Designing a minibinder against a DUF86 domain-containing protein

This site on a DUF86 domain-containing protein from Actinomycetes mixes arginines and aspartates with aliphatic and aromatic side chains. A binder has to accommodate both signs of charge next to nonpolar surface, and any charge it buries gives up favorable contact with water.

The target sequence is: MWRPEYLYLREMRDAISRIVALVDGVQLSADLEGDWVKADALAWNFTILGEAAAKLPEEFRTGHPEIIWRRPIGLRNRVVHGYWSIDVDILVTTARNDLPELGRQLDVLLSGMEP

The starting minibinder, 86 residues long, is: MSLEEELLEIFRRAAERSPSPGLVEGFAERFLRELAKLGGRVTSQAVYAYDDAYREAKARGLDEETLERIDRAVFRALKRARRAQR

A model of the two together, with the target as the first chain:
Amino acid sequence: MWRPEYLYLREMRDAISRIVALVDGVQLSADLEGDWVKADALAWNFTILGEAAAKLPEEFRTGHPEIIWRRPIGLRNRVVHGYWSIDVDILVTTARNDLPELGRQLDVLLSGMEP
Amino acid sequence: MSLEEELLEIFRRAAERSPSPGLVEGFAERFLRELAKLGGRVTSQAVYAYDDAYREAKARGLDEETLERIDRAVFRALKRARRAQR
Repeated sequence: MWRPEYLYLREMRDAISRIVALVDGVQLSADLEGDWVKADALAWNFTILGEAAAKLPEEFRTGHPEIIWRRPIGLRNRVVHGYWSIDVDILVTTARNDLPELGRQLDVLLSGMEP
Repeated sequence: MSLEEELLEIFRRAAERSPSPGLVEGFAERFLRELAKLGGRVTSQAVYAYDDAYREAKARGLDEETLERIDRAVFRALKRARRAQR
């Protein structure tokens, strides 16, 4: 049996997988600054990640404090403020340094929710 | 000018123009304290710290015009500093 939370968690997990794939093999963030398509895709998937996190019920988020939910939500908020808000390099380093752990945490949650 | 000095000036000017200078000062204090713990490095942790301070200031009633002005100036400064730190 699944719930709406399962769908949002799945969306987050899928967005993380796409983000990690997008930054795979990128040696310098300057390579992304010259590749509008990849940079836009990266930014878009961060908004998907944060929006899905924001759609989770508050009681669900408070029930899982091991995840710092405000971080993906906060990063999405900064991305949607437009091109003044965030450097692509920060998105690349976030993808490499922060998202693998979040992905593992989501995998644990999802495995516990499988029908 | 250091990133910290630039940010202090941004918040000072915003407070002078704001109907709620105390809320601007609280925003600055919270954000800059966390940025200092990071050694002034512009990382994802700095962005998280900024968003936390922003949301608190907004919840306390800081007006949208002042928030937008701070956003634009702060992120211009953070972007410049990030590129210098790379």

All structures here are computed, and outcomes are judged from those models rather than measured. Each step edits the best design so far, called the reference, and is compared with it.

Step 1, D52Q, is predicted to impair binding. Asp52 in binder helix 3 forms a salt bridge with target Arg70. Glutamine stays polar but has no charge, so losing that pairing is the likely cause, although the variant cannot be placed reliably on the target.

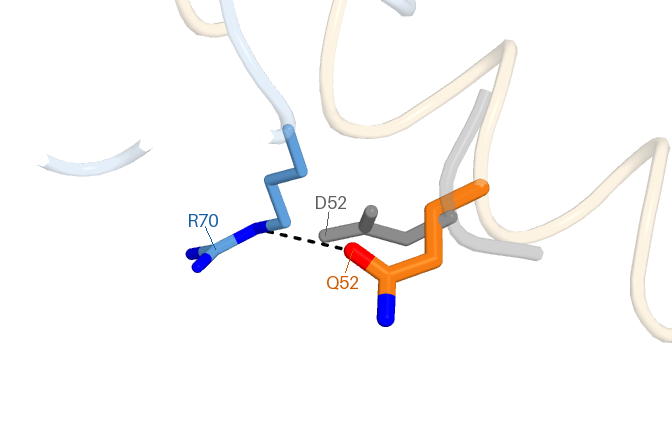
D52Q beside target Arg70, with the old side chain in gray, the new one in orange and the target in blue. These views use one predicted model apiece and draw its polar contacts as dashes; some don't hold up in repeat predictions, and the text doesn't count them.

Step 2 combines Q45L, Y48F and R60A in helix 3, and predicted affinity falls. Binder Gln45 hydrogen-bonds to target Arg71, binder Tyr48 lies against that arginine and hydrogen-bonds to target Asp98, and binder Arg60 has no consistent partner. Leucine and phenylalanine cannot make those hydrogen bonds, but the new pose is uncertain and no edit can be blamed individually.

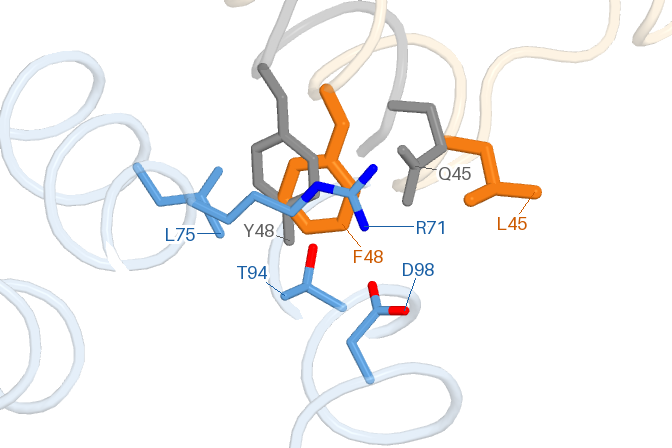
Y48F and Q45L with target Arg71, Leu75, Thr94 and Asp98.

In step 3, S44L, D52L and F75D lower predicted affinity sharply. Helix 3 gives up the groups that hydrogen-bond to target Asp98 and pair with target Arg70, while helix 4 loses the ring resting on target Arg78. There is no dependable model of what the replacements do.

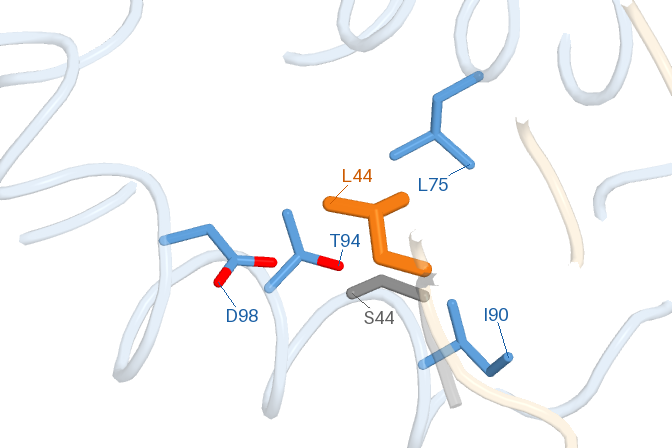
S44L with target Leu75, Ile90, Thr94 and Asp98.

Step 4 takes D52L alone, and predicted affinity again falls steeply, so this edit could account for much of the previous result. The pose is unresolved, but leucine offers target Arg70 neither charge nor hydrogen bonding, which may be why it fares worse than glutamine.

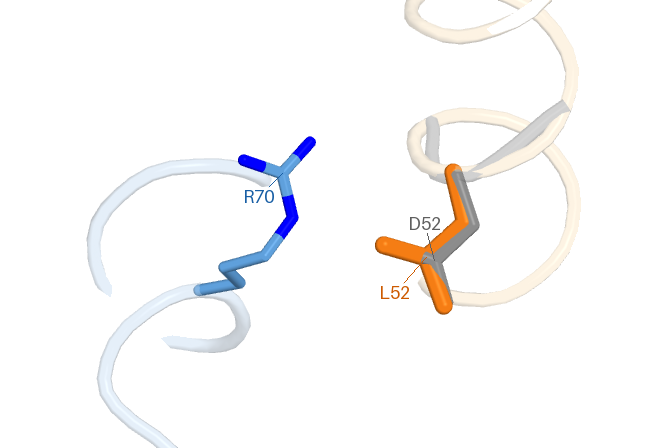
D52L laid onto the earlier design's pose, beside target Arg70.

With D51L in step 5, predicted affinity falls. Asp51 in binder helix 3 sits against target Gly74 and forms a salt bridge with target Arg78. Leucine presumably fails to make up for that bridge in this background, though its placement is uncertain.

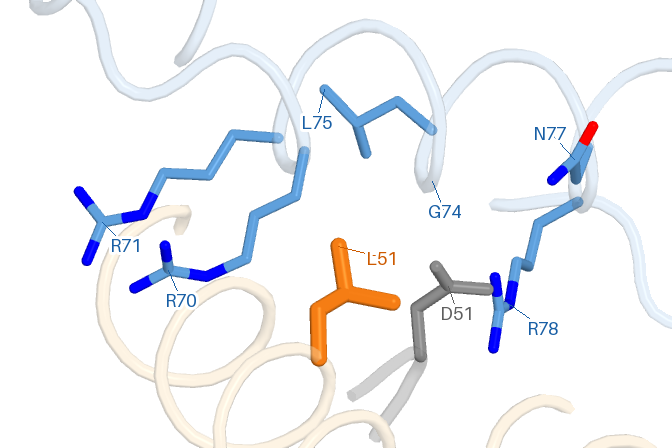
D51L with target residues including Gly74, Leu75 and Arg78.

Step 6, T43G, leaves predicted affinity about the same. Thr43, in a binder loop, has no lasting contact with the target, and glycine only grazes target Ile90, so little is lost or gained. The starting design is still the reference.

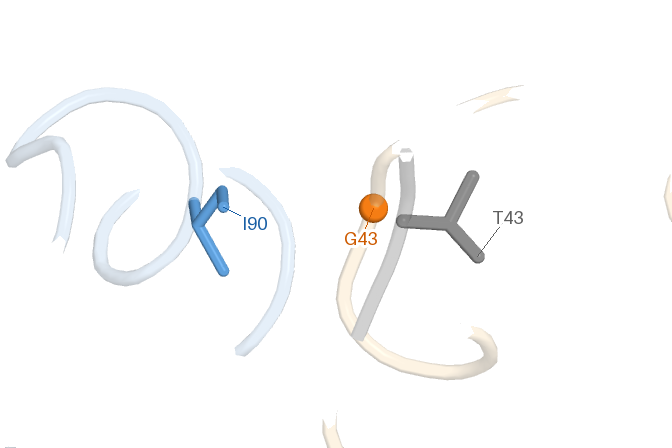
T43G near target Ile90.

Step 7, S44R, is predicted to improve binding. Ser44 in binder helix 3 hydrogen-bonds to target Asp98, whereas arginine forms a salt bridge with it and also lies along target Thr94 and Asn97. The added reach and complementary charge probably explain the gain. Elsewhere, target Arg71 trades its hydrogen bond with binder Gln45 for a salt bridge with binder Asp52, and binder Val47 loses its packing. S44R is carried forward.

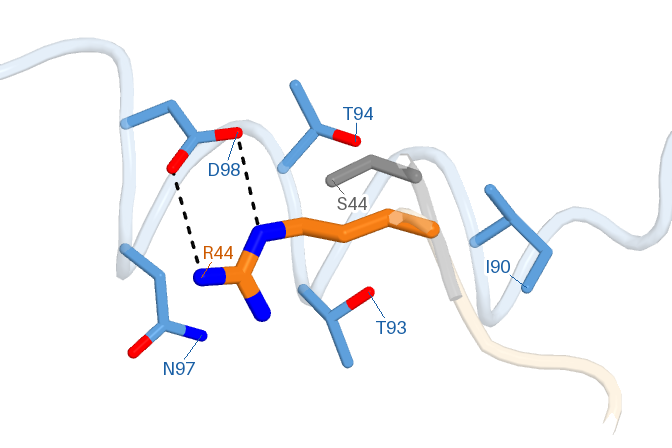
S44R with target Ile90, Thr93, Thr94, Asn97 and Asp98.

Step 8 introduces R83P, and predicted affinity falls a long way. Arg83 in binder helix 4 pairs with target Glu33 and Asp87. Proline removes the charge and also lacks the backbone NH that a helix uses for hydrogen bonding. Either could matter, and without a trustworthy pose they cannot be separated.

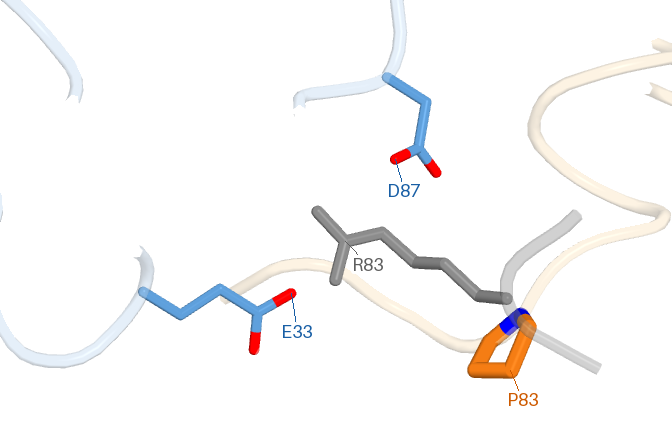
R83P with target Glu33 and Asp87.

In step 9, E29R has essentially no effect on predicted affinity. Neither side chain at this helix 2 position engages the target consistently, which is probably why a charge reversal is tolerated. Contacts appear elsewhere, including binder Phe75 against target Ser85, but the edit is not kept.

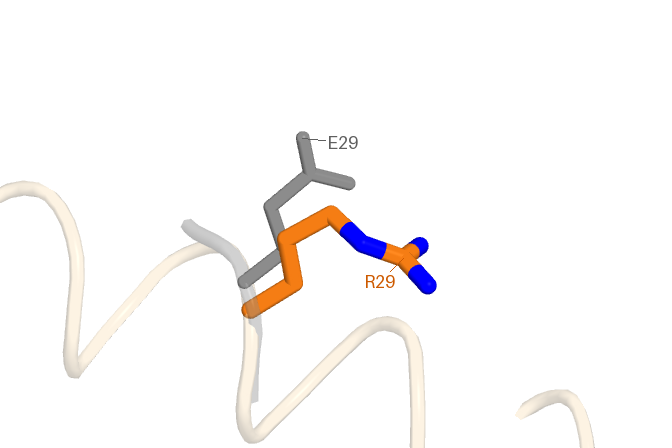
E29R, with no target residue close enough to be drawn.

Step 10 brings together T43G, D51I and Y54H, and predicted affinity rises. In the current reference, binder Asp51 only brushes target Arg70 and Gly74, while isoleucine settles against target Gly74 and Leu75. A turn further along helix 3, histidine replaces an unengaged tyrosine and hydrogen-bonds to target Arg78. Binder position 43 still just skims target Ile90. Among other shifts, binder Val47 regains target Ile90 and binder Arg83 loses target Glu33.

Why does isoleucine fit here when leucine did not in step 5? Perhaps Asp51 now has less to lose, His54 supplies a polar partner for the target's Arg78, or the branching suits the surface better. These explanations are not tested separately, and all three edits enter the reference.

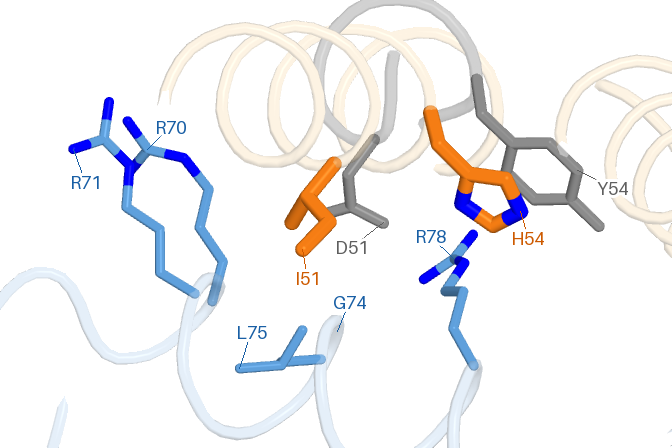
D51I and Y54H with target Arg70, Arg71, Gly74, Leu75 and Arg78.

Step 11, G43F, is predicted to impair binding severely. Binder Gly43 makes only glancing contact with target Ile90, and the variant has no reliable placement. Since threonine and glycine are both tolerated, this loop may lack room for a large ring.

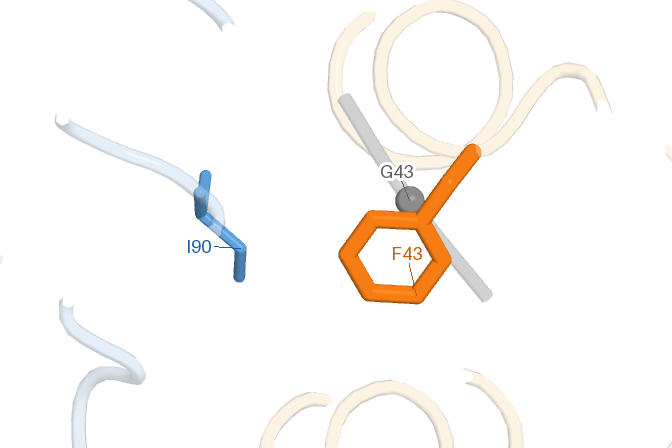
G43F near target Ile90.

With R55E in step 12, predicted affinity rises. Both side chains at this helix 3 position rest against target Arg70. No salt bridge appears for the glutamate, so the likely benefit is relief of repulsion between neighboring positive charges. Binder Ile51 also gains contact with target Arg70, and binder Arg76 with target Tyr83, while binder Arg86 loses a bridge to target Asp87. R55E is kept.

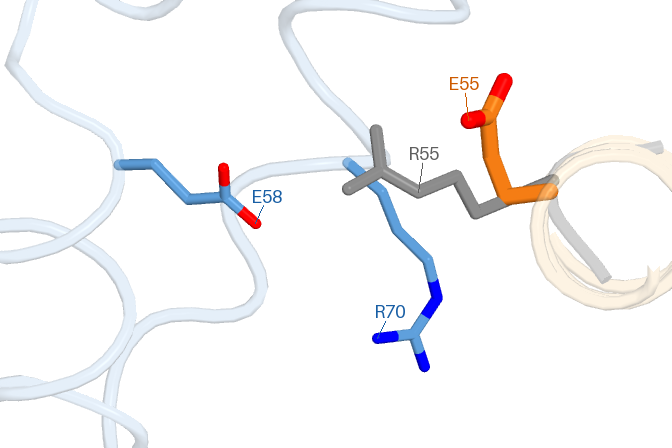
R55E with target Glu58 and Arg70.

Step 13 applies E55L, D71L and F75M, and predicted affinity falls sharply. In binder helix 4, Asp71 pairs with target Arg78 and touches target Trp84, while binder Phe75 nestles among target Arg78, Trp84 and Ile86. The edits strip negative charge from beside the target's arginines and swap a flat ring for a flexible chain. Any of these could contribute, and the new pose is uncertain.

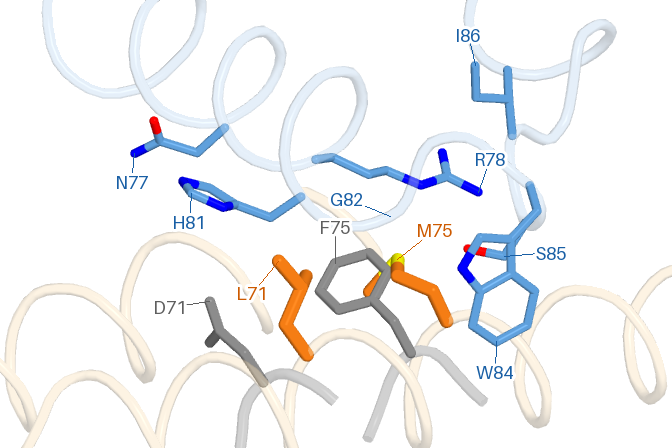
F75M and D71L with target residues including Arg78, His81, Trp84 and Ile86.

In step 14, R44S, I51N and K79R produce a large fall in predicted affinity. Binder Ser44 has a hydrogen bond to target Asp98 in place of the salt bridge. Binder Asn51 exchanges isoleucine's packing for hydrogen bonds to target Arg78 and the backbone of target Gly74. Position 79 in helix 4 touches target Asp87 as either lysine or arginine. Undoing step 7 probably explains part of the loss, and the new hydrogen bonds evidently do not compensate.

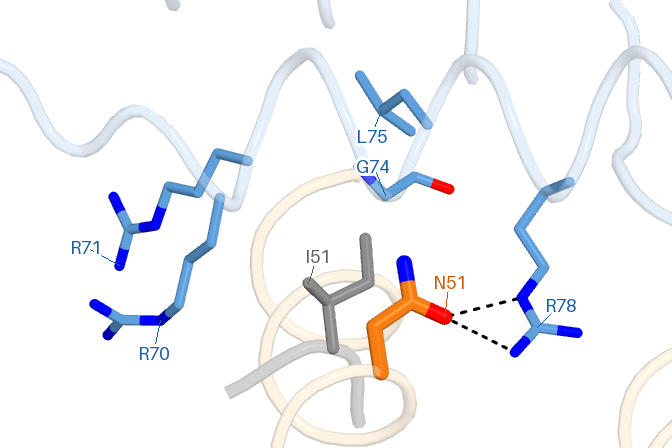
I51N with target Arg70, Arg71, Gly74, Leu75 and Arg78.

Step 15, made of R44E, F75E and K79R, is predicted to impair binding. Binder Glu44 hydrogen-bonds to target Thr93 and Asn97 but brings negative charge close to target Asp98. Binder Glu75 gains a salt bridge with target Arg78 but lacks the ring's contacts with target Trp84 and Ile86, and binder Arg79 moves onto that tryptophan. Repulsion and lost nonpolar contact are both plausible causes.

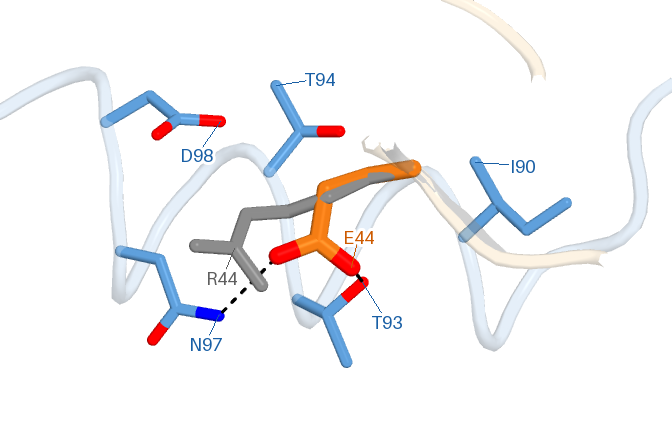
R44E with target Ile90, Thr93, Thr94, Asn97 and Asp98.

Step 16 combines D71F, R82K and R86Q, and predicted affinity falls heavily. Binder Phe71 lies against target Arg78 and His81 but cannot form the aspartate's salt bridge. At the binder's tail, Gln86 loses arginine's pairing with target Asp89. Lys82 in binder helix 4 keeps the bridge to target Asp89 and adds target Asp87, so the other edits look more suspect, though neither is isolated.

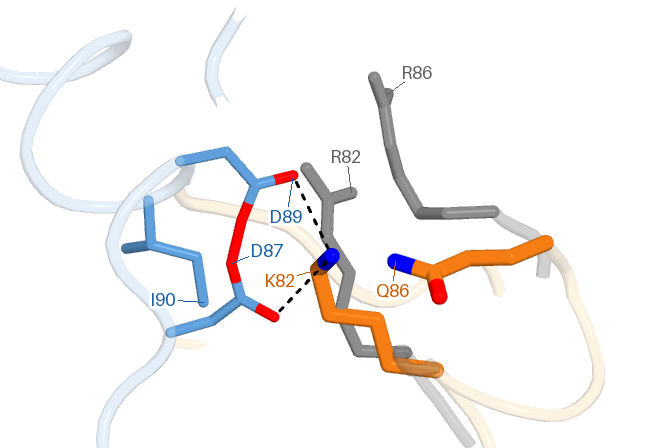
R82K and R86Q with target Asp87, Asp89 and Ile90.

In step 17, R82E lowers predicted affinity. The binder's salt bridge to target Asp89 gives way to a carboxylate near target Asp87 and Asp89, which suggests that attraction has become repulsion. A new bridge from binder Arg86 to target Asp87 does not offset it.

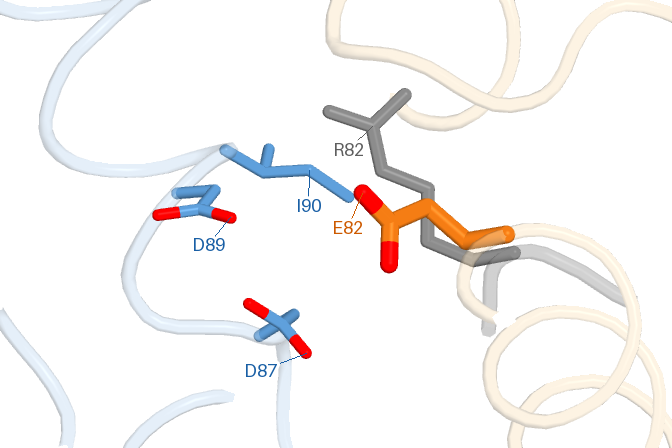
R82E with target Asp87, Asp89 and Ile90.

Step 18, R76V, leaves predicted affinity roughly level. Both side chains at this helix 4 position lean on target Tyr83, so that contact seems not to need a charge. Binder Lys79 picks up interactions with target Trp84, Ser85 and Asp87 without a net gain, and the reference stands.

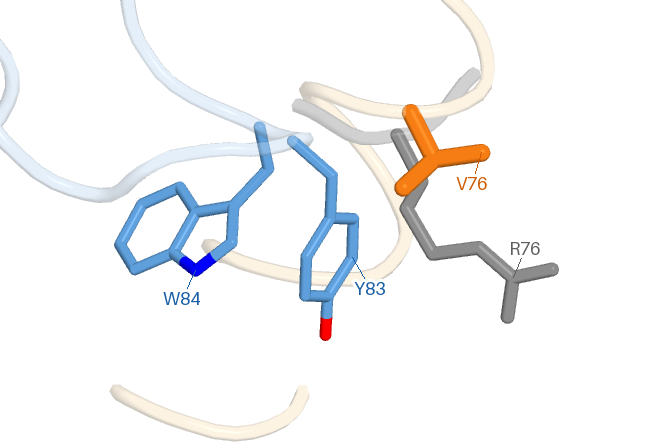
R76V with target Tyr83 and Trp84.

The best design overall comes from step 12 and carries T43G, S44R, D51I, Y54H and R55E. Its predicted affinity is far above that of the start, and its interface is modelled with confidence.

Its sequence is: MSLEEELLEIFRRAAERSPSPGLVEGFAERFLRELAKLGGRVGRQAVYAYIDAHEEAKARGLDEETLERIDRAVFRALKRARRAQR

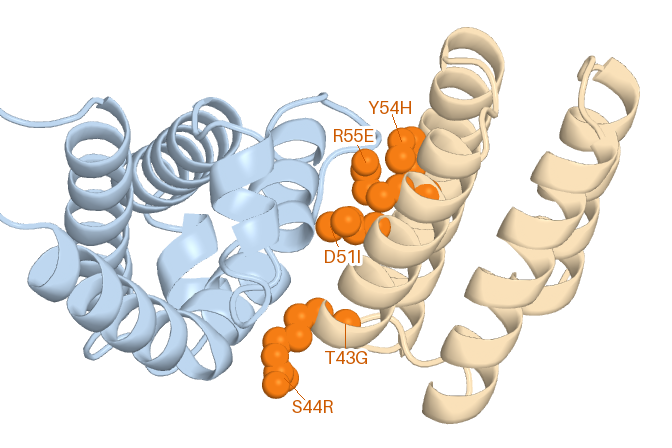
The whole final complex, with the target in pale blue, the binder in pale orange and the side chains that differ from the start as orange spheres.

The predictions favor a binder whose helices 3 and 4 match the target's charges locally. The clearest evidence, from single edits, supports acidic side chains at binder positions 52 and 55 near target Arg70, arginine at 44 facing target Asp98, and positive charge at 82 facing target Asp89. Binder Arg83 and Arg86 face the same acidic stretch as Arg82, though their charge is not tested in isolation.

With less certainty, because the edits come in groups, the predictions favor binder Ile51 over target Gly74 and Leu75, binder His54 and Asp71 as polar partners for target Arg78, and binder Phe75 against target Trp84 and Ile86. The same holds for binder Tyr48, which hydrogen-bonds to target Asp98. They disfavor placing like charges together, replacing an engaged aspartate with a nonpolar side chain, putting a bulky ring at binder position 43 and introducing proline at 83.